Researcher: The target is the LPS export ABC transporter periplasmic protein LptC from unclassified Flavobacteriaceae, possibly a single domain of it: MIRKGYLALLSAITLTNCTDQFSAVQQMNKFDEIPVGITEELHLIYSDSARIESELIAPINIDFTNQKFPYSEFPQGLDATLYGNRGEVTFVRSDYGIYYPKTEIIDLRGNVVISDTTGTRLNTSQLYWDAGQEWLFTEKNFTFTNASYDIEAVRLDANRSFRKLMTGMISGNIQVKDEDID

The starting design is a 67-residue minibinder: MEEEFVLRDFDPDGEPVVIFPDDDEPVSLEEFRERYAELFDPDEDERSFFRRVYREIFEEEEEEEEE

A model of the two together, with the target as the first chain:
């Protein structure tokens, strides 16, 4: 009786030109009881002129931006690629994520890996990414490896490029190719 | 003793370490506080202080080309 032709909805087709490249992250309905929407195969690309600056891929995104404290959820994880100004590329992945647009903080959970083309690699079980300030932090144990360091520590605060970082208790070894550390 | 660059000079059970991978050597949190003591705020925790020092002092030195 009610809604037979109703399912039509607004298929993702109405998304402006980003049927493939960035699905629907934008304006959503503001109803509290249900998510605004669910996007499958999310592929969000941010570019500036002729240059892609970042990409986000997620199998599922559940949009709760209609909540009083808005958020969206990546229950099957995400993969992000960040393109640096000097050609470096940074890869980020996790098993689960939550994005909070009001604070621009992303909470990455489960097998969090950040690596880049210069050989840097960070692993942890959880990481906060403050996208607005390009800052990374966690209270968890993490491992960090680059050309000079192979350490494990508890607690991290760092800028996006890992050129400035602060850790808690450190264990592990420093490996320098030609210089015996000890 | 400078052979174990990071681990030897810092107490892994104790204090945070400020590490600058692109610079010469990491400094202890105590040394970091002394160097930037004029920016220190006693109502601010150390992690917030570190982040703020980075933004006020180091971020512009990284010269974001366009930013």
């Amino acid at each position: 009786m009610i809604r037979k032709g109703y399912l039509a909805l607004l298929s993702a087709i109405t998304l402006t030109n980003c049927t493939d490249q960035f699905s629907a992250v934008q304006q959503m309905n503001k109803f509290d009881e249900i998510p605004v929407g669910i996007t499958e195969e999310l592929h969000l690309i941010y570019s500036d002129s002729a240059r892609i600056e970042s990409e986000l891929i997620a199998p599922i995104n559940i949009d709760f931006t209609n909540q009083k404290f808005p958020y969206s959820e990546f229950p099957q994880g995400l993969d992000a690629t960040l393109y640096g100004n000097r050609g470096e590329v940074t890869f980020v992945r996790s098993d689960y994520g939550i994005y909070y647009p009001k604070t621009e903080i992303i909470d990455l959970r489960g097998n969090v890996v950040i690596s880049d083309t210069t050989g840097t690699r960070l692993n942890t079980s959880q990481l906060y990414w403050d996208a607005g300030q390009e800052w990374l932090f966690t209270e968890k144990n993490f491992t960090f490896t680059n050309a000079s360091y192979d350490i494990e520590a508890v607690r991290l605060d760092a800028n996006r490029s890992f050129r400035k970082l602060m850790t808690g208790m450190i264990s592990g070894n420093i490996q320098v190719k030609d210089e015996d550390i000890d | 003793m400078e052979e174990e660059f990071v681990l030897r000079d810092f107490d892994p059970d104790g204090e945070p370490v400020v590490i600058f991978p692109d610079d010469d050597e990491p400094v202890s949190l105590e040394e970091f506080r002394e160097r930037y003591a004029e920016l220190f705020d006693p109502d601010e925790d150390e992690r917030s202080f570190f982040r703020r020092v980075y933004r006020e002092i180091f971020e512009e030195e990284e010269e974001e080309e366009e930013e």

Where does it sit?

Modeller: Every structure here is computed, and every gain or loss is an estimate with no measurement behind it. The binder's second strand pairs with a target strand, binder Val17 and Ile19 making backbone hydrogen bonds to target Thr167 and Leu165. The binder's second helix lays Phe50 and Tyr54 against target Trp135 and Lys164, while its Arg47 and Arg51 reach acidic target residues.

Researcher: What does F50I+Y54D+R55Y+F58Y do?

Modeller: The modelled interaction gets weaker, and the variant cannot be placed reliably. All these edits are in the second helix. In the starting design, binder Phe50 rests on target Trp135, Asp157, Lys164, Leu165 and Met166, and Tyr54 covers Trp135 and hydrogen-bonds to Asn159. Binder Arg55 bonds to the backbone of target Gln133, and Phe58 lies along Lys164. Trading the rings at 50 and 54 for isoleucine and aspartate probably leaves this broad surface poorly covered, though the edits cannot be separated.

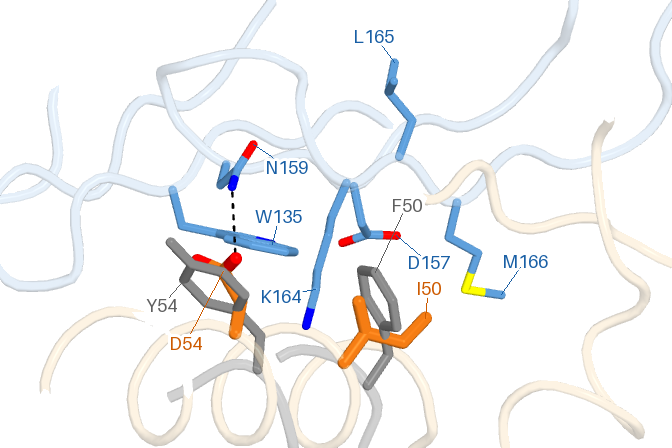
F50I and Y54D near target Trp135, Asn159 and Lys164, with old side chains gray, new ones orange and target residues blue. Each close-up shows one of several predicted models, with close polar atoms joined by dashes; the text counts only contacts that most of the models share.

Researcher: And E3L+I19W?

Modeller: That is expected to be a weaker binder. Binder Glu3, in the first strand, has no lasting contact to lose, whereas Ile19 sits against target Tyr149 and Leu165. Tryptophan may be too bulky there, but with no dependable pose that remains an inference.

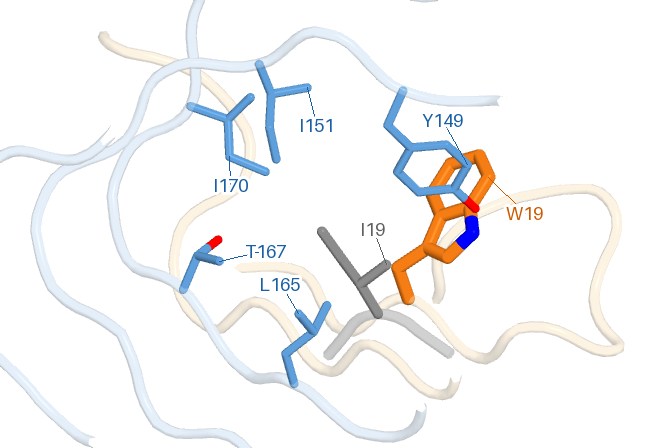
I19W, overlaid on the earlier design's pose, with target Tyr149, Leu165 and Ile170.

Researcher: Back on the helix, how does E46L+R51K+F58E fare?

Modeller: It is predicted to be severely damaging, and its placement is uncertain. Binder Glu46 only grazes target Met166, but Arg51 forms a salt bridge with Asp130, hydrogen-bonds to Gln133 and leans on Trp135. Lysine keeps the charge without the flat guanidinium group that suits such combined duties. Glutamate at 58 also removes the ring beside target Lys164, and either loss could matter.

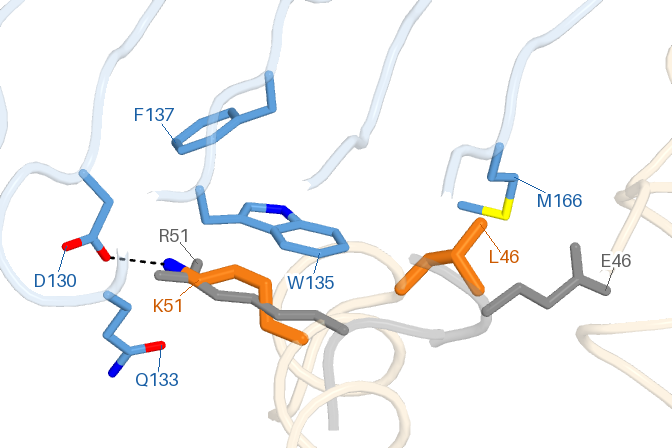
R51K and E46L with target Asp130, Gln133, Trp135 and Met166.

Researcher: What about D13E+I19K+E62F?

Modeller: The modelled interaction weakens, with no trustworthy arrangement of the complex. Binder Asp13 in a loop and Glu62 in the helix only skim the target. The likelier cause is lysine at 19, which would bring a charge to the largely nonpolar surface of target Tyr149 and Leu165. The starting design remains the best design so far.

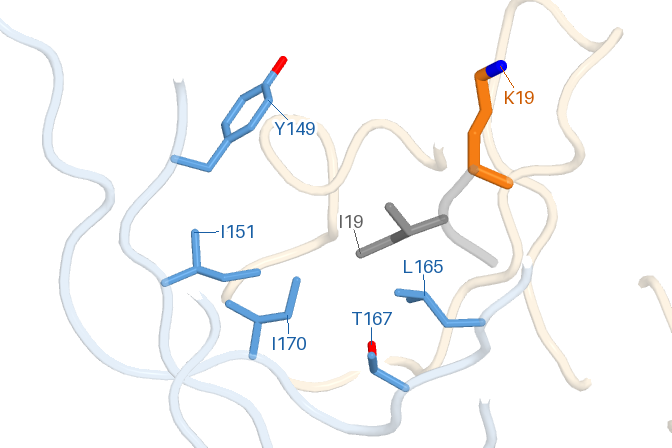
I19K with target Tyr149, Ile151, Leu165 and Ile170.

Researcher: What happens with D11S+V18M?

Modeller: This is expected to be a stronger binder, and it becomes the best design so far. Binder Ser11, in a loop, brushes target Ile170, where aspartate made no lasting contact. In the second strand, Met18 meets target Met166 just as valine did. Elsewhere, binder Glu4 gains contact with target Asp178, while Pro21 loses Leu165. These small shifts do not clearly explain the gain.

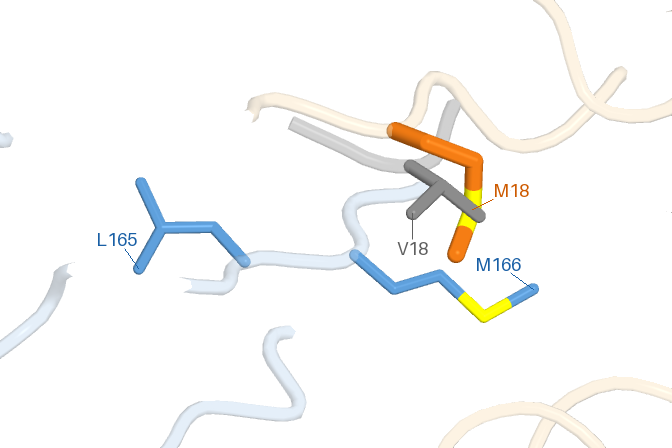
V18M beside target Leu165 and Met166.

Researcher: Building on that, what does D9S+F10V+D22S+F50M give?

Modeller: A much weaker binder is expected, with an unresolved pose. Of the binder's loop residues, Asp9 has only a glancing contact and Asp22 nothing steady, but Phe10 rests on target Ile170 and Ile174. Valine shortens that reach, and methionine at 50 puts a flexible chain where a rigid ring spans Trp135 and Met166. Losing either aromatic group could be responsible.

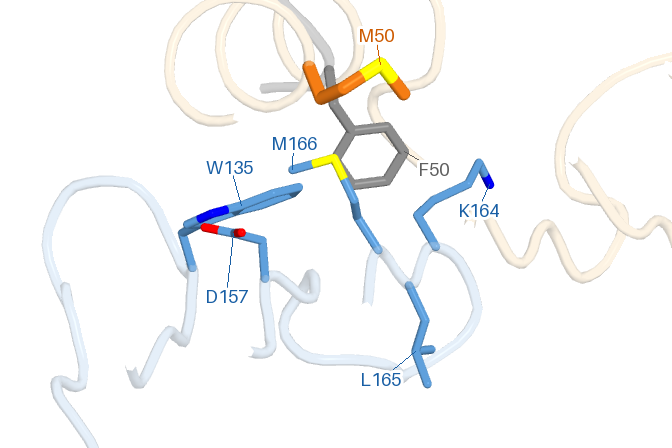
F50M with target Trp135, Asp157, Lys164, Leu165 and Met166.

Researcher: How about P16I+I19Y?

Modeller: The pair is predicted to be very damaging, and no reliable complex emerges. Binder Pro16 touches target Met166 just ahead of the second strand, and replacing it may loosen that loop. Tyrosine at 19, like tryptophan, may crowd the space by target Tyr149 and Leu165.

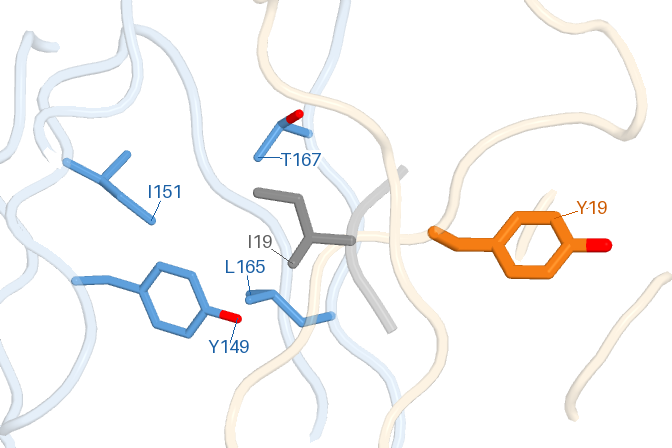
I19Y with target Tyr149, Ile151, Leu165 and Thr167.

Researcher: What is the effect of E3R+M18V+I19L?

Modeller: The modelled interaction gets much stronger, making this the best design so far. Binder Leu19 keeps isoleucine's contacts and backbone bond, and also reaches target Ile170, perhaps because it branches farther from the backbone. Position 18 returns to valine, still against Met166.

The binder's first strand also pairs with the target: Arg3 makes a backbone hydrogen bond to Val176, Met1 to Asp178 and Phe5 to Ile174. A few side-chain contacts go, including that of binder Phe10 with Ile174. The added pairing plausibly helps, but it uses backbone atoms, so it does not show that arginine's charge is needed. No single edit can take the credit.

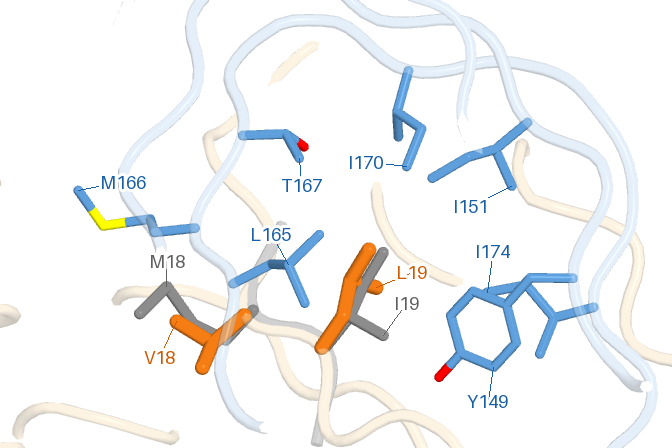
I19L and M18V with target Tyr149, Leu165, Met166 and Ile170.

Researcher: From there, what does L7V+E46W+E65D do?

Modeller: It is expected to be a far weaker binder, and its position on the target is unclear. In the best design so far, binder Leu7 nestles among target Ile151, Ile170 and Ile174 and bonds to the backbone of Gly172. Valine may be too short to fill that space. On the helix, tryptophan cannot keep Glu46's salt bridge to target Arg155, and a shorter aspartate may miss Glu65's partners, Arg86 and Arg163.

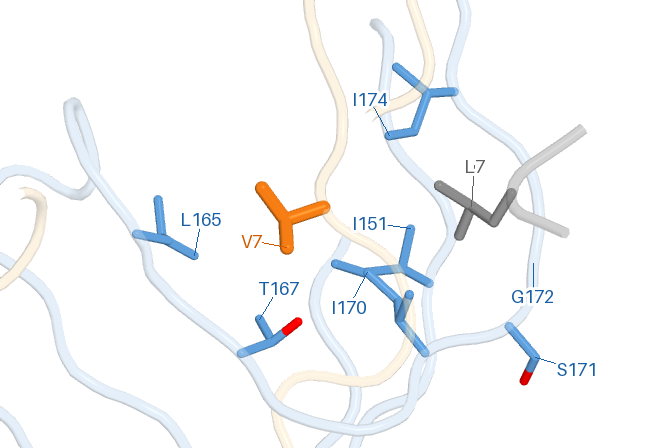
L7V, overlaid on the earlier design's pose, with target Ile151, Ile170, Gly172 and Ile174.

Researcher: And E46K+R47H?

Modeller: The modelled interaction gets far weaker, leaving no credible pose. Binder Arg47 forms salt bridges with target Glu139 and Asp157 and hydrogen-bonds to the backbone of Thr138 and Leu156. Histidine is shorter and mostly neutral, so it is unlikely to sustain that network. Arg47 already lies near the like charge of target Arg155, and lysine at 46 would turn a neighbouring attraction into repulsion.

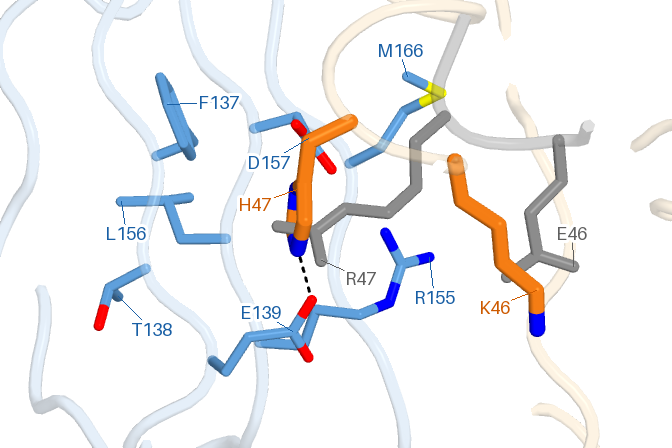
R47H and E46K with target Thr138, Glu139, Arg155, Leu156 and Asp157.

Researcher: What comes of P21V+F50Y+F58L?

Modeller: The combination is predicted to be strongly damaging, despite new hydrogen bonds. Binder Val21, in the loop after the second strand, bonds to the backbone of target Arg163, which proline cannot do for lack of an amide hydrogen. However, it gives up Phe144 and Leu165. Binder Tyr50 bonds to the backbone of target Lys164 and Leu165 but loses Asp157. Leu58 hardly reaches Lys164, and the bridge from binder Glu46 to Arg155 disappears. The new bonds apparently do not repay the lost contacts.

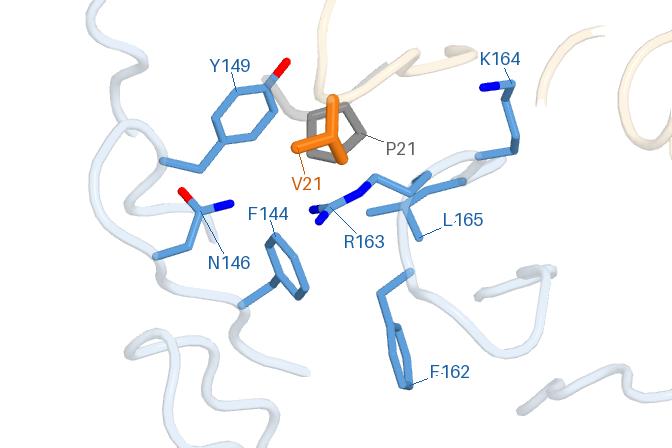
P21V with target Phe144, Tyr149, Arg163 and Leu165.

Researcher: How does L19N+F50Y do?

Modeller: A much weaker binder is expected, and it cannot be positioned with confidence. Asparagine is close to leucine in size, but would set a polar amide against target Tyr149, Leu165 and Ile170. The added hydroxyl at binder position 50 may also be unwelcome, although it is never tested alone.

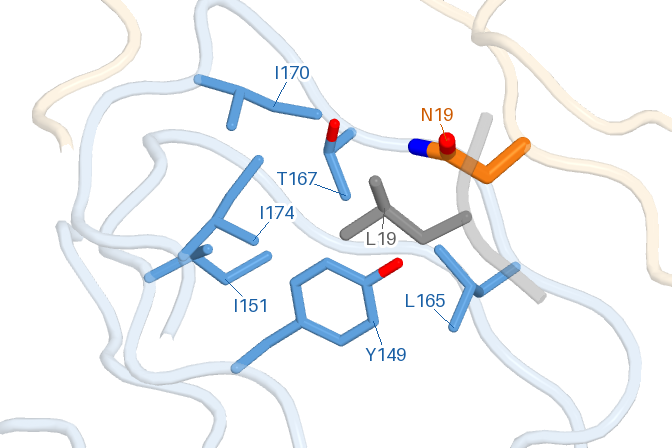
L19N with target Tyr149, Ile151, Leu165 and Ile170.

Researcher: What about M1G+F5M+E63D+E66V?

Modeller: This step is predicted to be advantageous, and it gives the new best design so far. Binder Gly1 keeps the backbone bond to target Asp178, though it no longer touches Asp182. Met5 preserves phenylalanine's backbone bond and its contacts with Ile174 and Val176, so a ring seems unnecessary here. On the helix, position 63 still has no steady partner, and Val66 rests on target Arg86, replacing glutamate's hydrogen bond to Asn85. Binder Arg51 regains its bridge to Asp130, while Leu7 loses some contact with Gly172. The source of the gain is unclear.

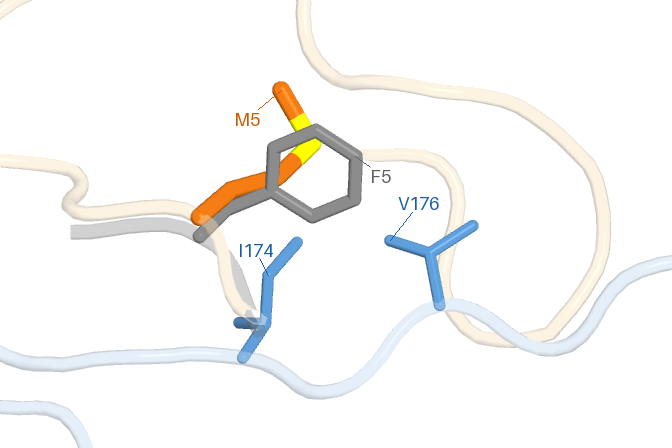
F5M with target Ile174 and Val176.

Researcher: What does M5E+P21I+R55N do to that design?

Modeller: The modelled interaction becomes weaker. Binder Glu5 loses methionine's hold on target Ile174 and Val176, backbone bond included, which suggests that this nonpolar patch is a poor home for a charge. Ile21 keeps proline's partners and adds a backbone bond to Arg163, but nearby binder Asp23 loses its salt bridges to Arg163 and Lys164. Position 55 only grazes target Gln133 either way.

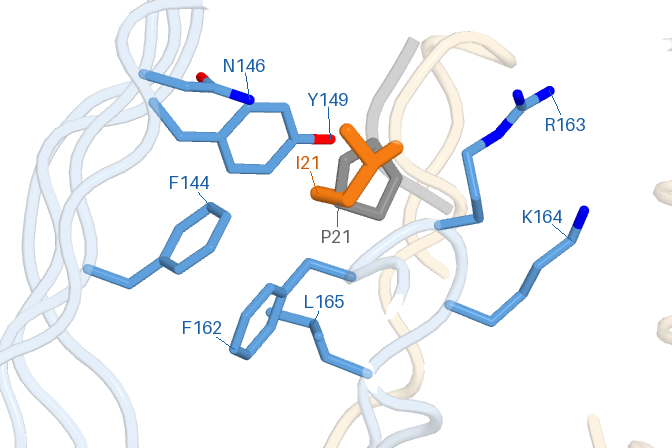
P21I with target Tyr149, Arg163, Lys164 and Leu165.

Researcher: And P21I+D24P?

Modeller: That is predicted to be highly damaging. Binder Ile21 again bonds to target Arg163, and Pro24 finds Val176 where aspartate had no stable partner. Yet both Ile21 and Leu19 lose contact with Leu165, and Asp23's salt bridges vanish again. Proline at 21 may hold this loop in a useful shape, although every replacement comes with other edits.

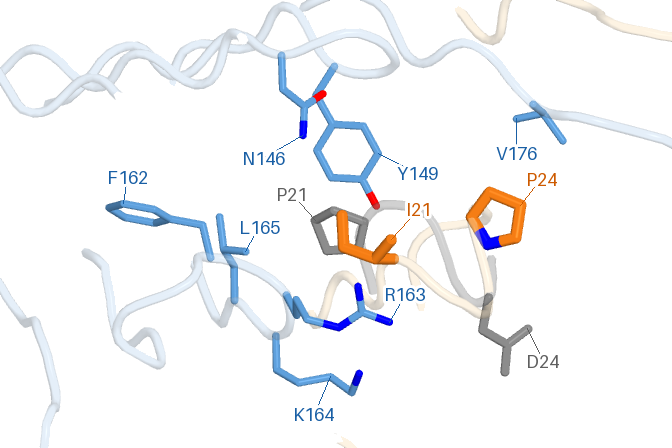
P21I and D24P with target Tyr149, Arg163, Leu165 and Val176.

Researcher: Which design is best overall?

Modeller: The one carrying M1G+E3R+F5M+D11S+I19L+E63D+E66V relative to the start. It has a confidently modelled interface and is expected to be a much stronger binder than the starting design: GEREMVLRDFSPDGEPVVLFPDDDEPVSLEEFRERYAELFDPDEDERSFFRRVYREIFEEEEDEEVE

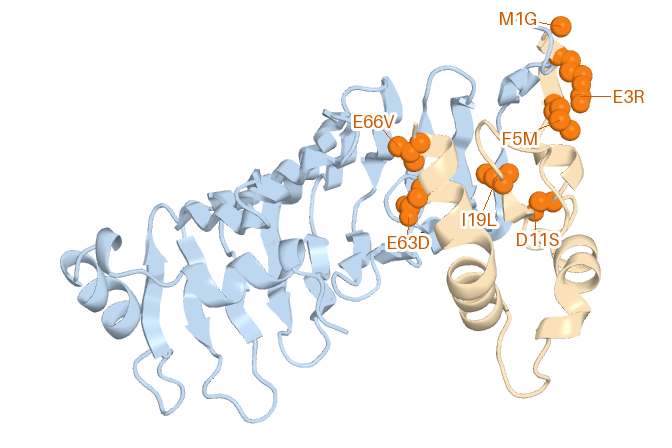
The final complex, with the target pale blue, the binder pale orange and side chains that differ from the start as orange spheres.

Researcher: So what does this target want from a binder?

Modeller: The predictions favor backbone pairing along two stretches, with binder positions 1, 3, 5 and 7 following target Asp178 to Gly172, and positions 17 and 19 meeting Thr167 and Leu165. They favor nonpolar side chains there: methionine or phenylalanine at 5, leucine at 7, and a medium aliphatic residue such as leucine at 19. In the following loop, they favor Pro21, with Asp23 reaching target Arg163 and Lys164.

On the binder's helix, the preferred pattern is Phe50, Tyr54 and Phe58 over the surface around target Trp135 and Lys164. Arg47 and Arg51 face the target's acidic residues, and Glu46 faces Arg155.

Since the edits come in groups, each preference is an inference. The predictions argue against bulky, charged or polar residues at 19, an acid at 5, replacing the helix's aromatic rings or Arg47 and Arg51, and gaining a hydrogen bond at the cost of established packing and salt bridges.